# Reshaping a minibinder against a Streptomyces TetR-like domain

The surface this binder covered in the models was mostly helical: a stretch of leucine, methionine, valine and isoleucine side chains, bordered by threonines and charged residues. It belongs to the target, a TetR-like C-terminal domain-containing protein from Streptomyces. None of these binders was made or tested, and every structure and outcome here was computed.

Target sequence: MELEDTGDLRHDLVDYLVVLADLLSTTTGRAMQRVIQSARENPEVALPVNRIFEQRLASLQQVVDHAVARGELPPVDGYFLAEMLTGPVHLYVSRGLHPFTRAEAERITDVVLAGPRHTAG

Starting binder, 66 residues: SDELEKVPGYKDLLAIAKFIFKKAKNSEDNVPEYLKKEYDIDVDEDDSDEEILEKIFLKVLDYFSV

Folding the sequences together gives this model.
């Protein structure tokens, strides 16, 4: 499944986070989170996991960079922003205490996008 | 298969799949039960190790394609 770049950054990021949360909530998704969390103790997967994670974020980086290029965001490290967007989703899903809904995706996206806009000023 | 070797990140995905297979082999469950229960991976009782590893690989690939 690919992230769409419609030119509406907020909408595109919210949609992506909803899909990501759905994926992470599957049986396989929960098991993969355990593999990722244990990688530090298992050298044969530590670097492979890190490299795959970086590849997973590549489309988010592009969408953010395109938004910067069109003036929708000030210059920002797209990779870092992508990490800040997706990290909270992993936390919400791994705890399993609260359903992850579109409202949570909107709150995360709004908080994360507010940061670059503040520091640019 | 040879087609899978062309997938971006093949070696890294394979390393993850091998790690999962190793955990399945070391579990208290038999390998098919572990893979179904923990990963929702279906394997046939007469699959070779190579066939099982390929099925795990495809699941890992699917997860990381988001």
């Amino acid at each position: 499944m690919e992230l769409e770049d419609t030119g509406d950054l907020r909408h595109d990021l919210v949609d992506y986070l909803v899909v990501l949360a759905d994926l992470l909530s599957t049986t396989t998704g929960r098991a993969m989170q355990r593999v990722i969390q244990s990688a530090r103790e298992n050298p044969e997967v530590a670097l492979p996991v890190n490299r795959i994670f970086e590849q997973r974020l590549a489309s988010l980086q592009q969408v953010v960079d395109h938004a910067v290029a069109r003036g929708e965001l000030p210059p920002v490290d797209g990779y870092f922003l992508a990490e800040m967007l997706t990290g909270p989703v992993h936390l919400y899903v791994s705890r399993g205490l609260h359903p992850f809904t579109r409202a949570e995706a909107e709150r995360i996206t709004d908080v994360v996008l507010a940061g670059p806009r503040h520091t640019a000023g | 298969s040879d087609e899978l070797e062309k997938v971006p990140g093949y070696k890294d995905l394979l390393a993850i799949a091998k790690f999962i297979f190793k955990k399945a082999k070391n579990s208290e469950d038999n390998v098919p039960e572990y893979l179904k229960k923990e990963y929702d991976i279906d394997v046939d009782e007469d699959d070779s190790d190579e066939e099982i590893l390929e099925k795990i690989f495809l699941k890992v690939l699917d997860y990381f394609s988001v």

The binder met the target mainly through its second, third and fourth helices. Each variant was built on the best design so far, the working design, and compared with it.

## P8L/F19H

The binder's loop residue Pro8 grazed target Gln55, while Phe19, in helix 2, lay against target Val35, Asn42, Glu44 and Val45. Predicted affinity fell after P8L/F19H. Leu8 stayed marginal, His19 kept only Val45, and the salt bridge from binder Lys22 to Glu44 disappeared. A smaller, more polar ring may have covered this patch poorly.

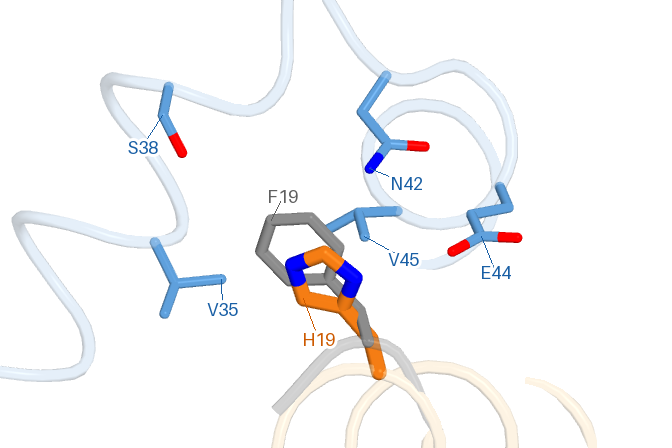
F19H beside target Val35, Asn42, Glu44 and Val45, with the old side chain gray, the new one orange and target residues blue. The close-ups each come from a single predicted structure, whose polar contacts are dashed; the discussion ignores those that don't recur across predictions.

## K22R/D40F/V60F

Binder Lys22 paired with target Glu44, Asp40 in the loop after helix 3 touched target Thr27, and Val60 in helix 4 met target Met32. With these replacements, modelled affinity rose, and the variant became the working design. Arg22 kept the salt bridge, Phe40 spread over target Thr27, Arg30 and Ala31, and Phe60 reached Ala31, Met32 and Val35. The rings plausibly buried more nonpolar surface, though no single replacement could claim the gain.

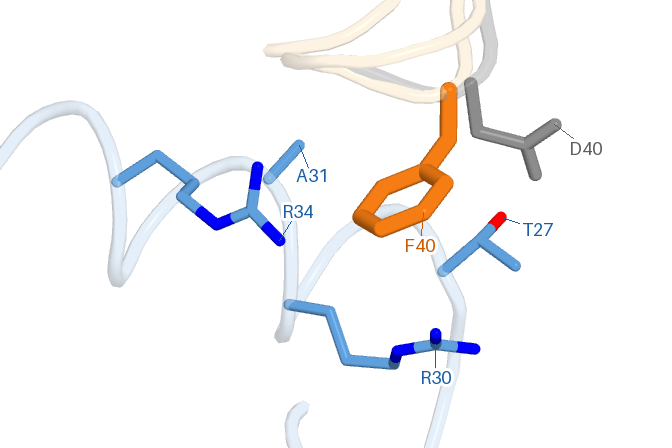
D40F near target Thr27, Arg30 and Ala31, with the old binder overlaid on the new pose.

## K59R/D62E

In helix 4, Lys59 hydrogen-bonded to target Thr27 and rested on Thr28, while Asp62 brushed target Leu23. The K59R/D62E mutant was expected to bind about as well as the working design, which stayed. Arg59 bonded to both threonines and Glu62 leaned on Leu23, but binder Tyr63 lost Thr28. Exposed hydrogen bonds may add little because water competes for them.

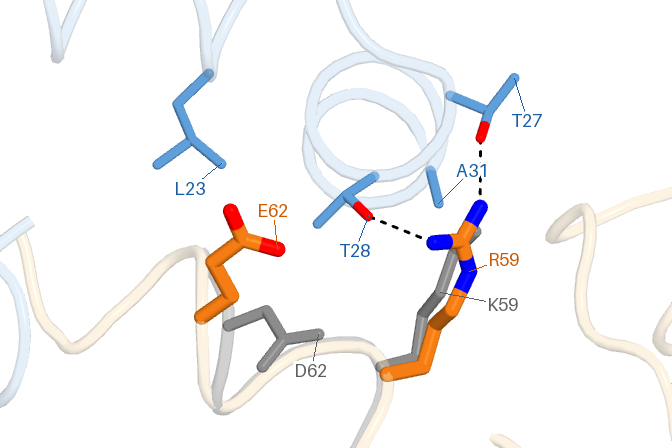
K59R and D62E with target Leu23, Thr27 and Thr28.

## F19M/K59I/V66I

Binder Phe19 now contacted target Ser38, Asn42, Glu44 and Val45, Lys59 held the threonines, and the terminal Val66 touched target Val19 and Leu23. Computed affinity dropped after these replacements. Ile66 reached further, to target Met1, Tyr16, Leu20 and Arg56, but Met19 kept only Val45 and Ile59 could not bond to Thr27. Gains at the tail apparently failed to offset those losses.

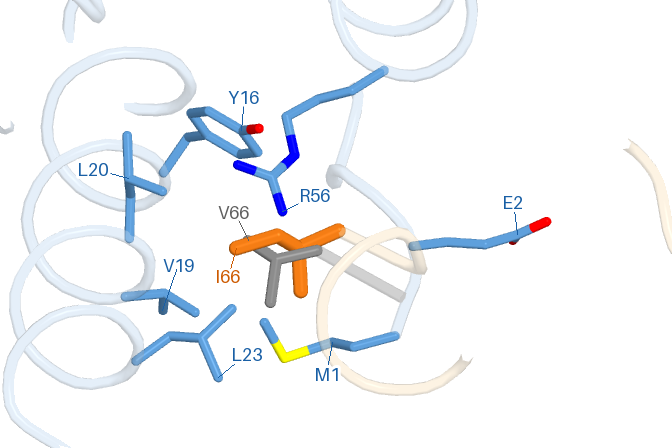
V66I among target Met1, Tyr16, Val19, Leu20, Leu23 and Arg56.

## A15V/Y39N

Ala15 in helix 2 sat on target Pro48, and Tyr39 in helix 3 lay against target Arg34 and Val35. With A15V/Y39N, predicted affinity held steady, and neither replacement was kept. Both new side chains only skimmed the target, while binder Phe40 picked up target Met32 and Tyr63 picked up Ile36. The tyrosine at 39 seemed dispensable, perhaps because its neighbors adjusted.

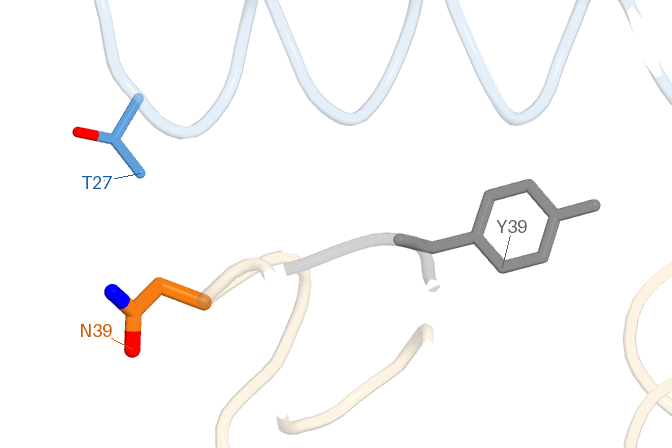
Y39N near target Thr27, with the old binder overlaid on the new pose.

## I16V/Y39S

Binder Ile16, in helix 2, touched target Val35, Pro48 and Val49, and Tyr39 lay on Arg34 and Val35. This mutant was modelled to bind much like the working design, which remained in place. Val16 traded Val35 for target Ile52, and Ser39 hardly reached the surface. A slightly smaller branched side chain appeared adequate at 16.

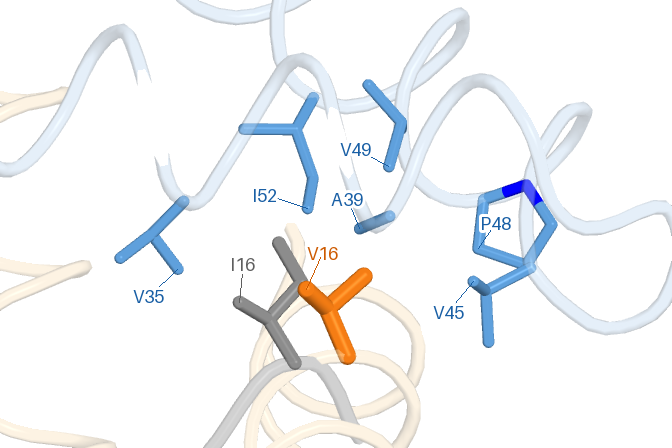
I16V among target Val35, Pro48, Val49 and Ile52.

## L13I/E38P/F60Y

The binder's Leu13 rested on target Ile52, Glu38 formed a salt bridge and a backbone hydrogen bond with target Arg34, and Phe60 covered Ala31, Met32 and Val35. Predicted binding was far weaker afterward. The complex could not be modelled reliably, so contacts offered no explanation. Proline may have disrupted helix 3, or the tyrosine hydroxyl may have suited its nonpolar surroundings badly.

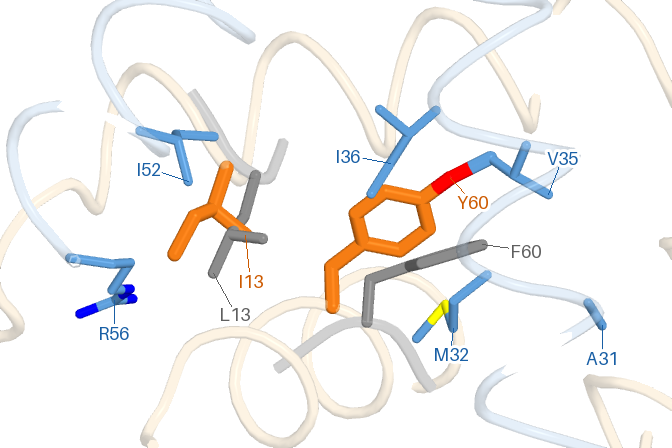
F60Y and L13I with target Ala31, Met32, Val35 and Ile52.

## I16Y/K59Q

Binder Ile16 sat among target Val35, Pro48 and Val49, with Lys59 at Thr27 and Thr28. This pair of replacements sent computed affinity sharply down. Again no trustworthy binding arrangement emerged. Tyrosine may have been too bulky for a site that accepted isoleucine and valine, although a contribution from Gln59 could not be excluded.

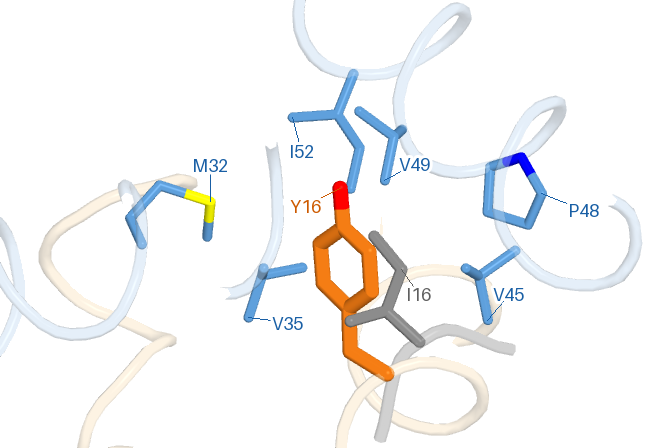
I16Y near target Val35, Pro48, Val49 and Ile52.

## R22K/F40D/D62F

Binder Arg22 paired with target Glu44, Phe40 covered Thr27, Arg30 and Ala31, and Asp62 grazed Leu23. The mutant was expected to bind less tightly than the working design. Lys22 preserved the salt bridge, but Asp40 retained only Thr27, and Phe62 found little to touch. Losing the ring at 40 was a plausible cause.

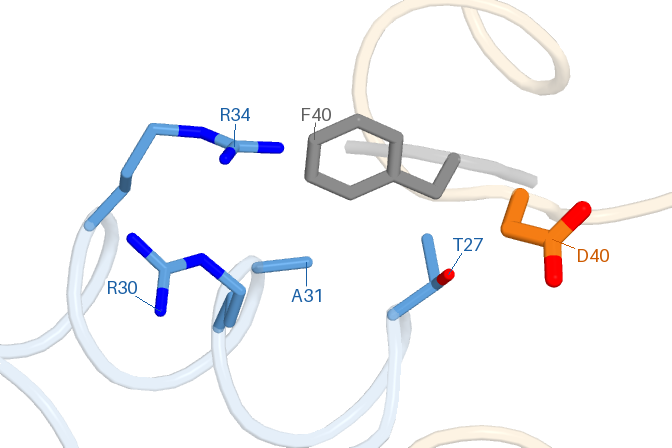
F40D beside target Thr27, Arg30 and Ala31.

## F19L/I20L/K59R

Binder Phe19 spanned target Ser38, Asn42, Glu44 and Val45, its neighbor Ile20 touched Val35, and Lys59 met the threonines. Modelled affinity fell steeply after these replacements. Leu20 kept Val35 and Arg59 added hydrogen bonds, while Leu19 lost Ser38 and Asn42. Since Arg59 had been tolerated earlier, suspicion fell on helix 2, especially the missing ring at 19.

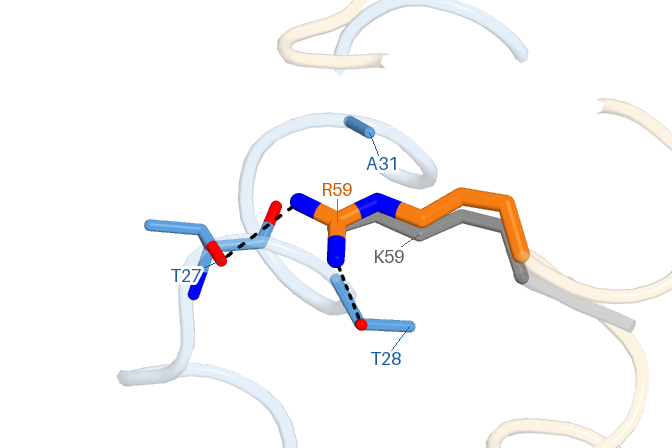
K59R with target Thr27, Thr28 and Ala31.

## L13V/R22K/Y39L

On the binder, Leu13 touched target Ile52, Arg22 paired with Glu44, and Tyr39 lay on Arg34 and Val35. With all three changed, predicted affinity declined. Val13 still reached Ile52, but Lys22 had no stable partner and Leu39 only brushed target Met32 and Val35. The lost salt bridge or the smaller side chain at 13 may have been responsible.

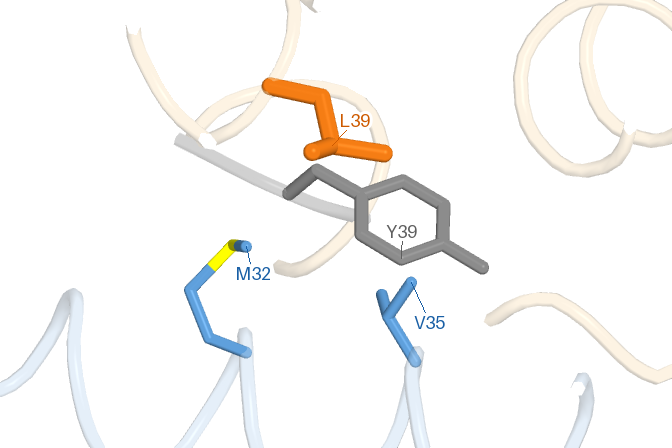
Y39L near target Met32 and Val35, with the old binder overlaid on the new pose.

## K18R/Y39L

Lys18 in helix 2 had no lasting contact with the target, while Tyr39 touched target Arg34 and Val35. The K18R/Y39L mutant was predicted to bind far more tightly, and it became the working design. Arg18 also stayed clear of the target, and Leu39 settled on Val35. Elsewhere, the backbone of binder Pro8 and Gly9 hydrogen-bonded to target Gln55, and Phe19 gained Ala39.

The binder may have seated itself better, but these contacts did not fully explain so large a gain. Leu39 had also appeared in the previous, poorer variant, so neither replacement could be credited alone.

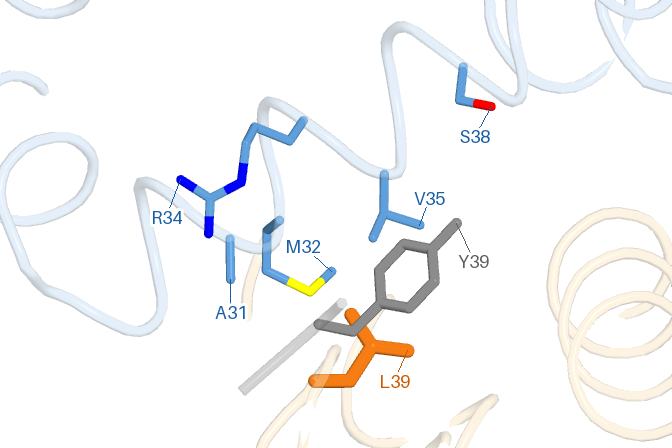
Y39L with target Ala31, Met32, Arg34 and Val35.

## E38S/F64S

Binder Glu38 now only skimmed target Ala31 and Val35, while Phe64 in helix 4 nestled against target Ile36, Ile52 and Phe53. Computed affinity was greatly reduced after E38S/F64S. Ser64 hydrogen-bonded to target Arg56 but abandoned the hydrophobic cluster, Ser38 remained peripheral, and the bonds to Gln55 vanished. One polar contact was probably a poor exchange for a buried ring.

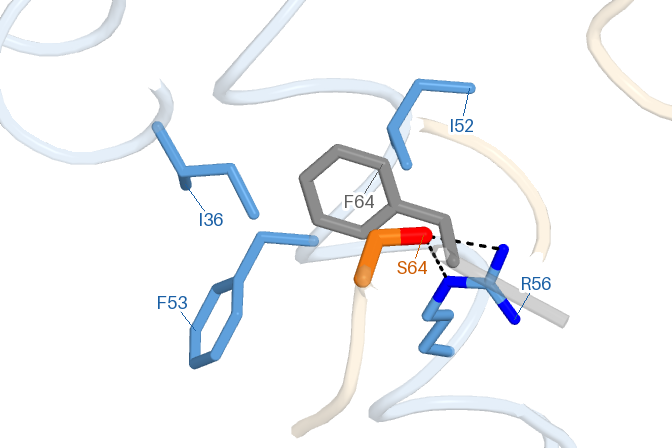
F64S among target Ile36, Ile52, Phe53 and Arg56.

## R22H/L39H/F64M

Binder Arg22 paired with target Glu44, Leu39 touched Val35, and Phe64 met Ile36, Ile52 and Phe53. These replacements brought a large fall in predicted affinity. His22 lost the salt bridge, His39 shifted to target Thr27, and Met64 lost Ile36. Histidine is mostly uncharged at neutral pH, and flexible methionine may have filled the ring's space incompletely.

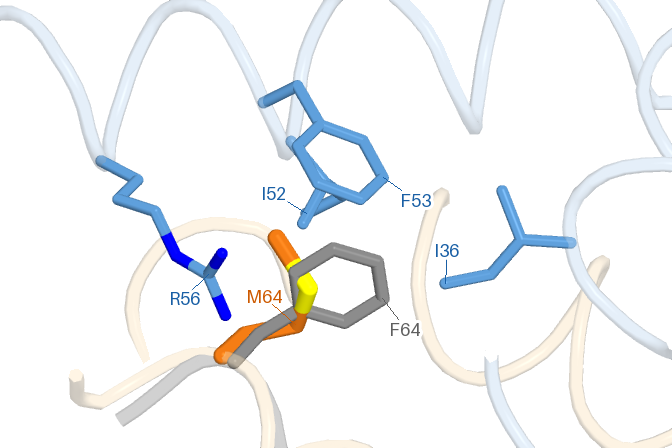
F64M with target Ile36, Ile52 and Phe53.

## R22K/F40D/F60V

Besides the Arg22 bridge to target Glu44, this variant altered binder Phe40, on target Thr27, Thr28 and Ala31, and Phe60, on Met32 and Ile36. It was expected to bind more weakly than the working design. All three restored starting residues made only glancing contact. That supported the trio's value as a group, without separating their contributions.

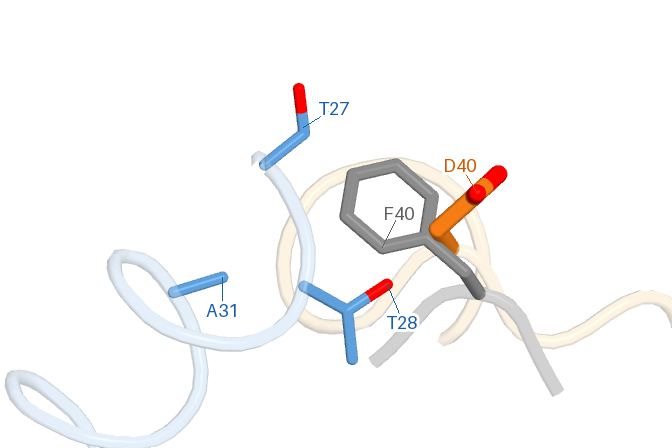
F40D beside target Thr27, Thr28 and Ala31.

## D12E/F60L/Y63F

Asp12 in helix 2 touched target Pro48 and Ile52 and formed a salt bridge with Arg51. Binder Phe60 met Met32 and Ile36, as did Tyr63, which also covered Leu23 and Leu24. Modelled affinity was essentially unchanged, and the working design stayed. Glu12 lost the salt bridge, Leu60 kept Met32, and Phe63 swapped Ile36 for target Gln33. Retaining nonpolar bulk seemed sufficient, with the tyrosine hydroxyl apparently optional.

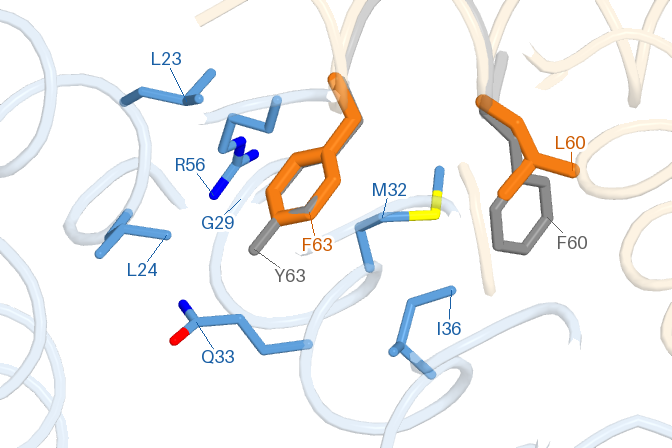
Y63F and F60L with target Leu23, Leu24, Met32, Gln33 and Ile36.

## F40H/K59F

Binder Phe40 covered target Thr27, Thr28 and Ala31, and Lys59 now lay along Met32. With F40H/K59F, predicted affinity went down. His40 kept only Thr27, whereas Phe59 touched both Thr28 and Met32. As with aspartate, a more polar residue at 40 covered less surface, which may have outweighed the added ring at 59.

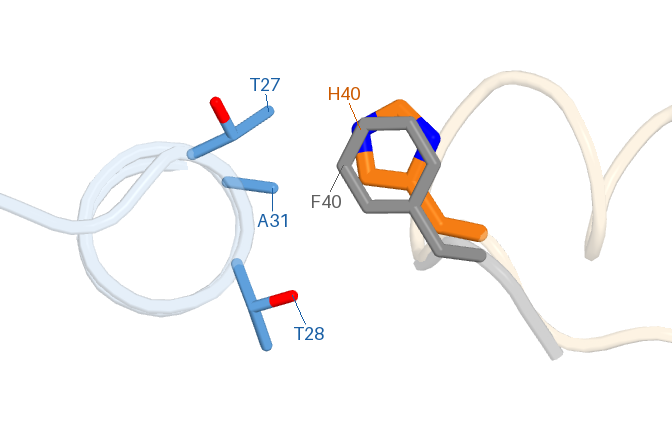
F40H near target Thr27, Thr28 and Ala31.

## E38R/K59Y

Binder Glu38 grazed target Ala31 and Val35, and Lys59 rested on Met32. This mutant was predicted to bind far less tightly than the working design. Arg38 brushed Ala31 and Tyr59 touched Thr28 and Met32, changes too modest to explain the drop. Reversing the charge near target Arg34 may have introduced repulsion.

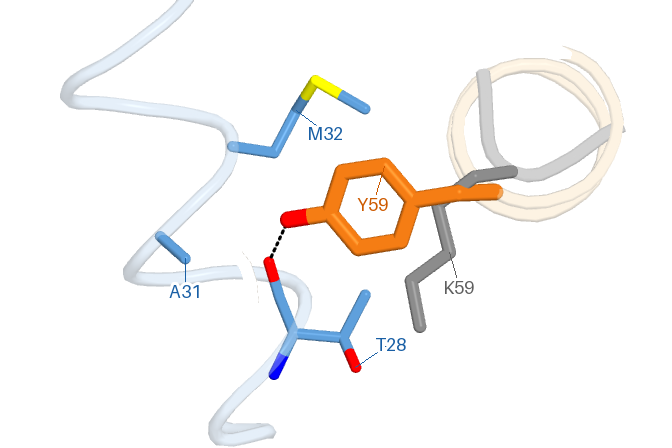
K59Y with target Thr28, Ala31 and Met32.

## What this target wants from a binder

The best design carried K18R/K22R/Y39L/D40F/V60F. It was predicted to bind far better than the starting binder, with a confidently modelled interface.

Final binder: SDELEKVPGYKDLLAIARFIFRKAKNSEDNVPEYLKKELFIDVDEDDSDEEILEKIFLKFLDYFSV

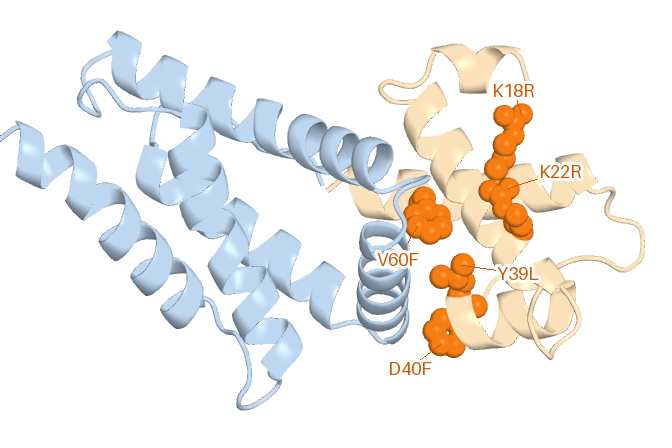
The final complex, with the target pale blue, the binder pale orange and side chains that differ from the start as orange spheres.

The predictions favored broad hydrophobic coverage, though replacements always came in groups, so each preference is an inference. On helix 4, they favored Phe64 against target Ile36, Ile52 and Phe53, an aromatic ring at 63 over Leu23, Leu24 and Met32, and phenylalanine or leucine at 60 against Met32. In the preceding loop, they favored Phe40 over target Thr27, Thr28 and Ala31.

On helix 2, the models preferred Phe19 near target Asn42 and Val45, isoleucine or valine at 16 against Pro48 and Val49, and Arg22 opposite Glu44. Binder Leu39, on target Val35, did best when paired with Arg18.

The predictions argued against replacing the rings at binder positions 19 and 64, putting polar residues at 40, or crowding 16. Every variant that changed Glu38 fared far worse, despite its slight contact in the final model. At 59, only arginine ever matched lysine, and extra hydrogen bonds or rings there brought no predicted gain.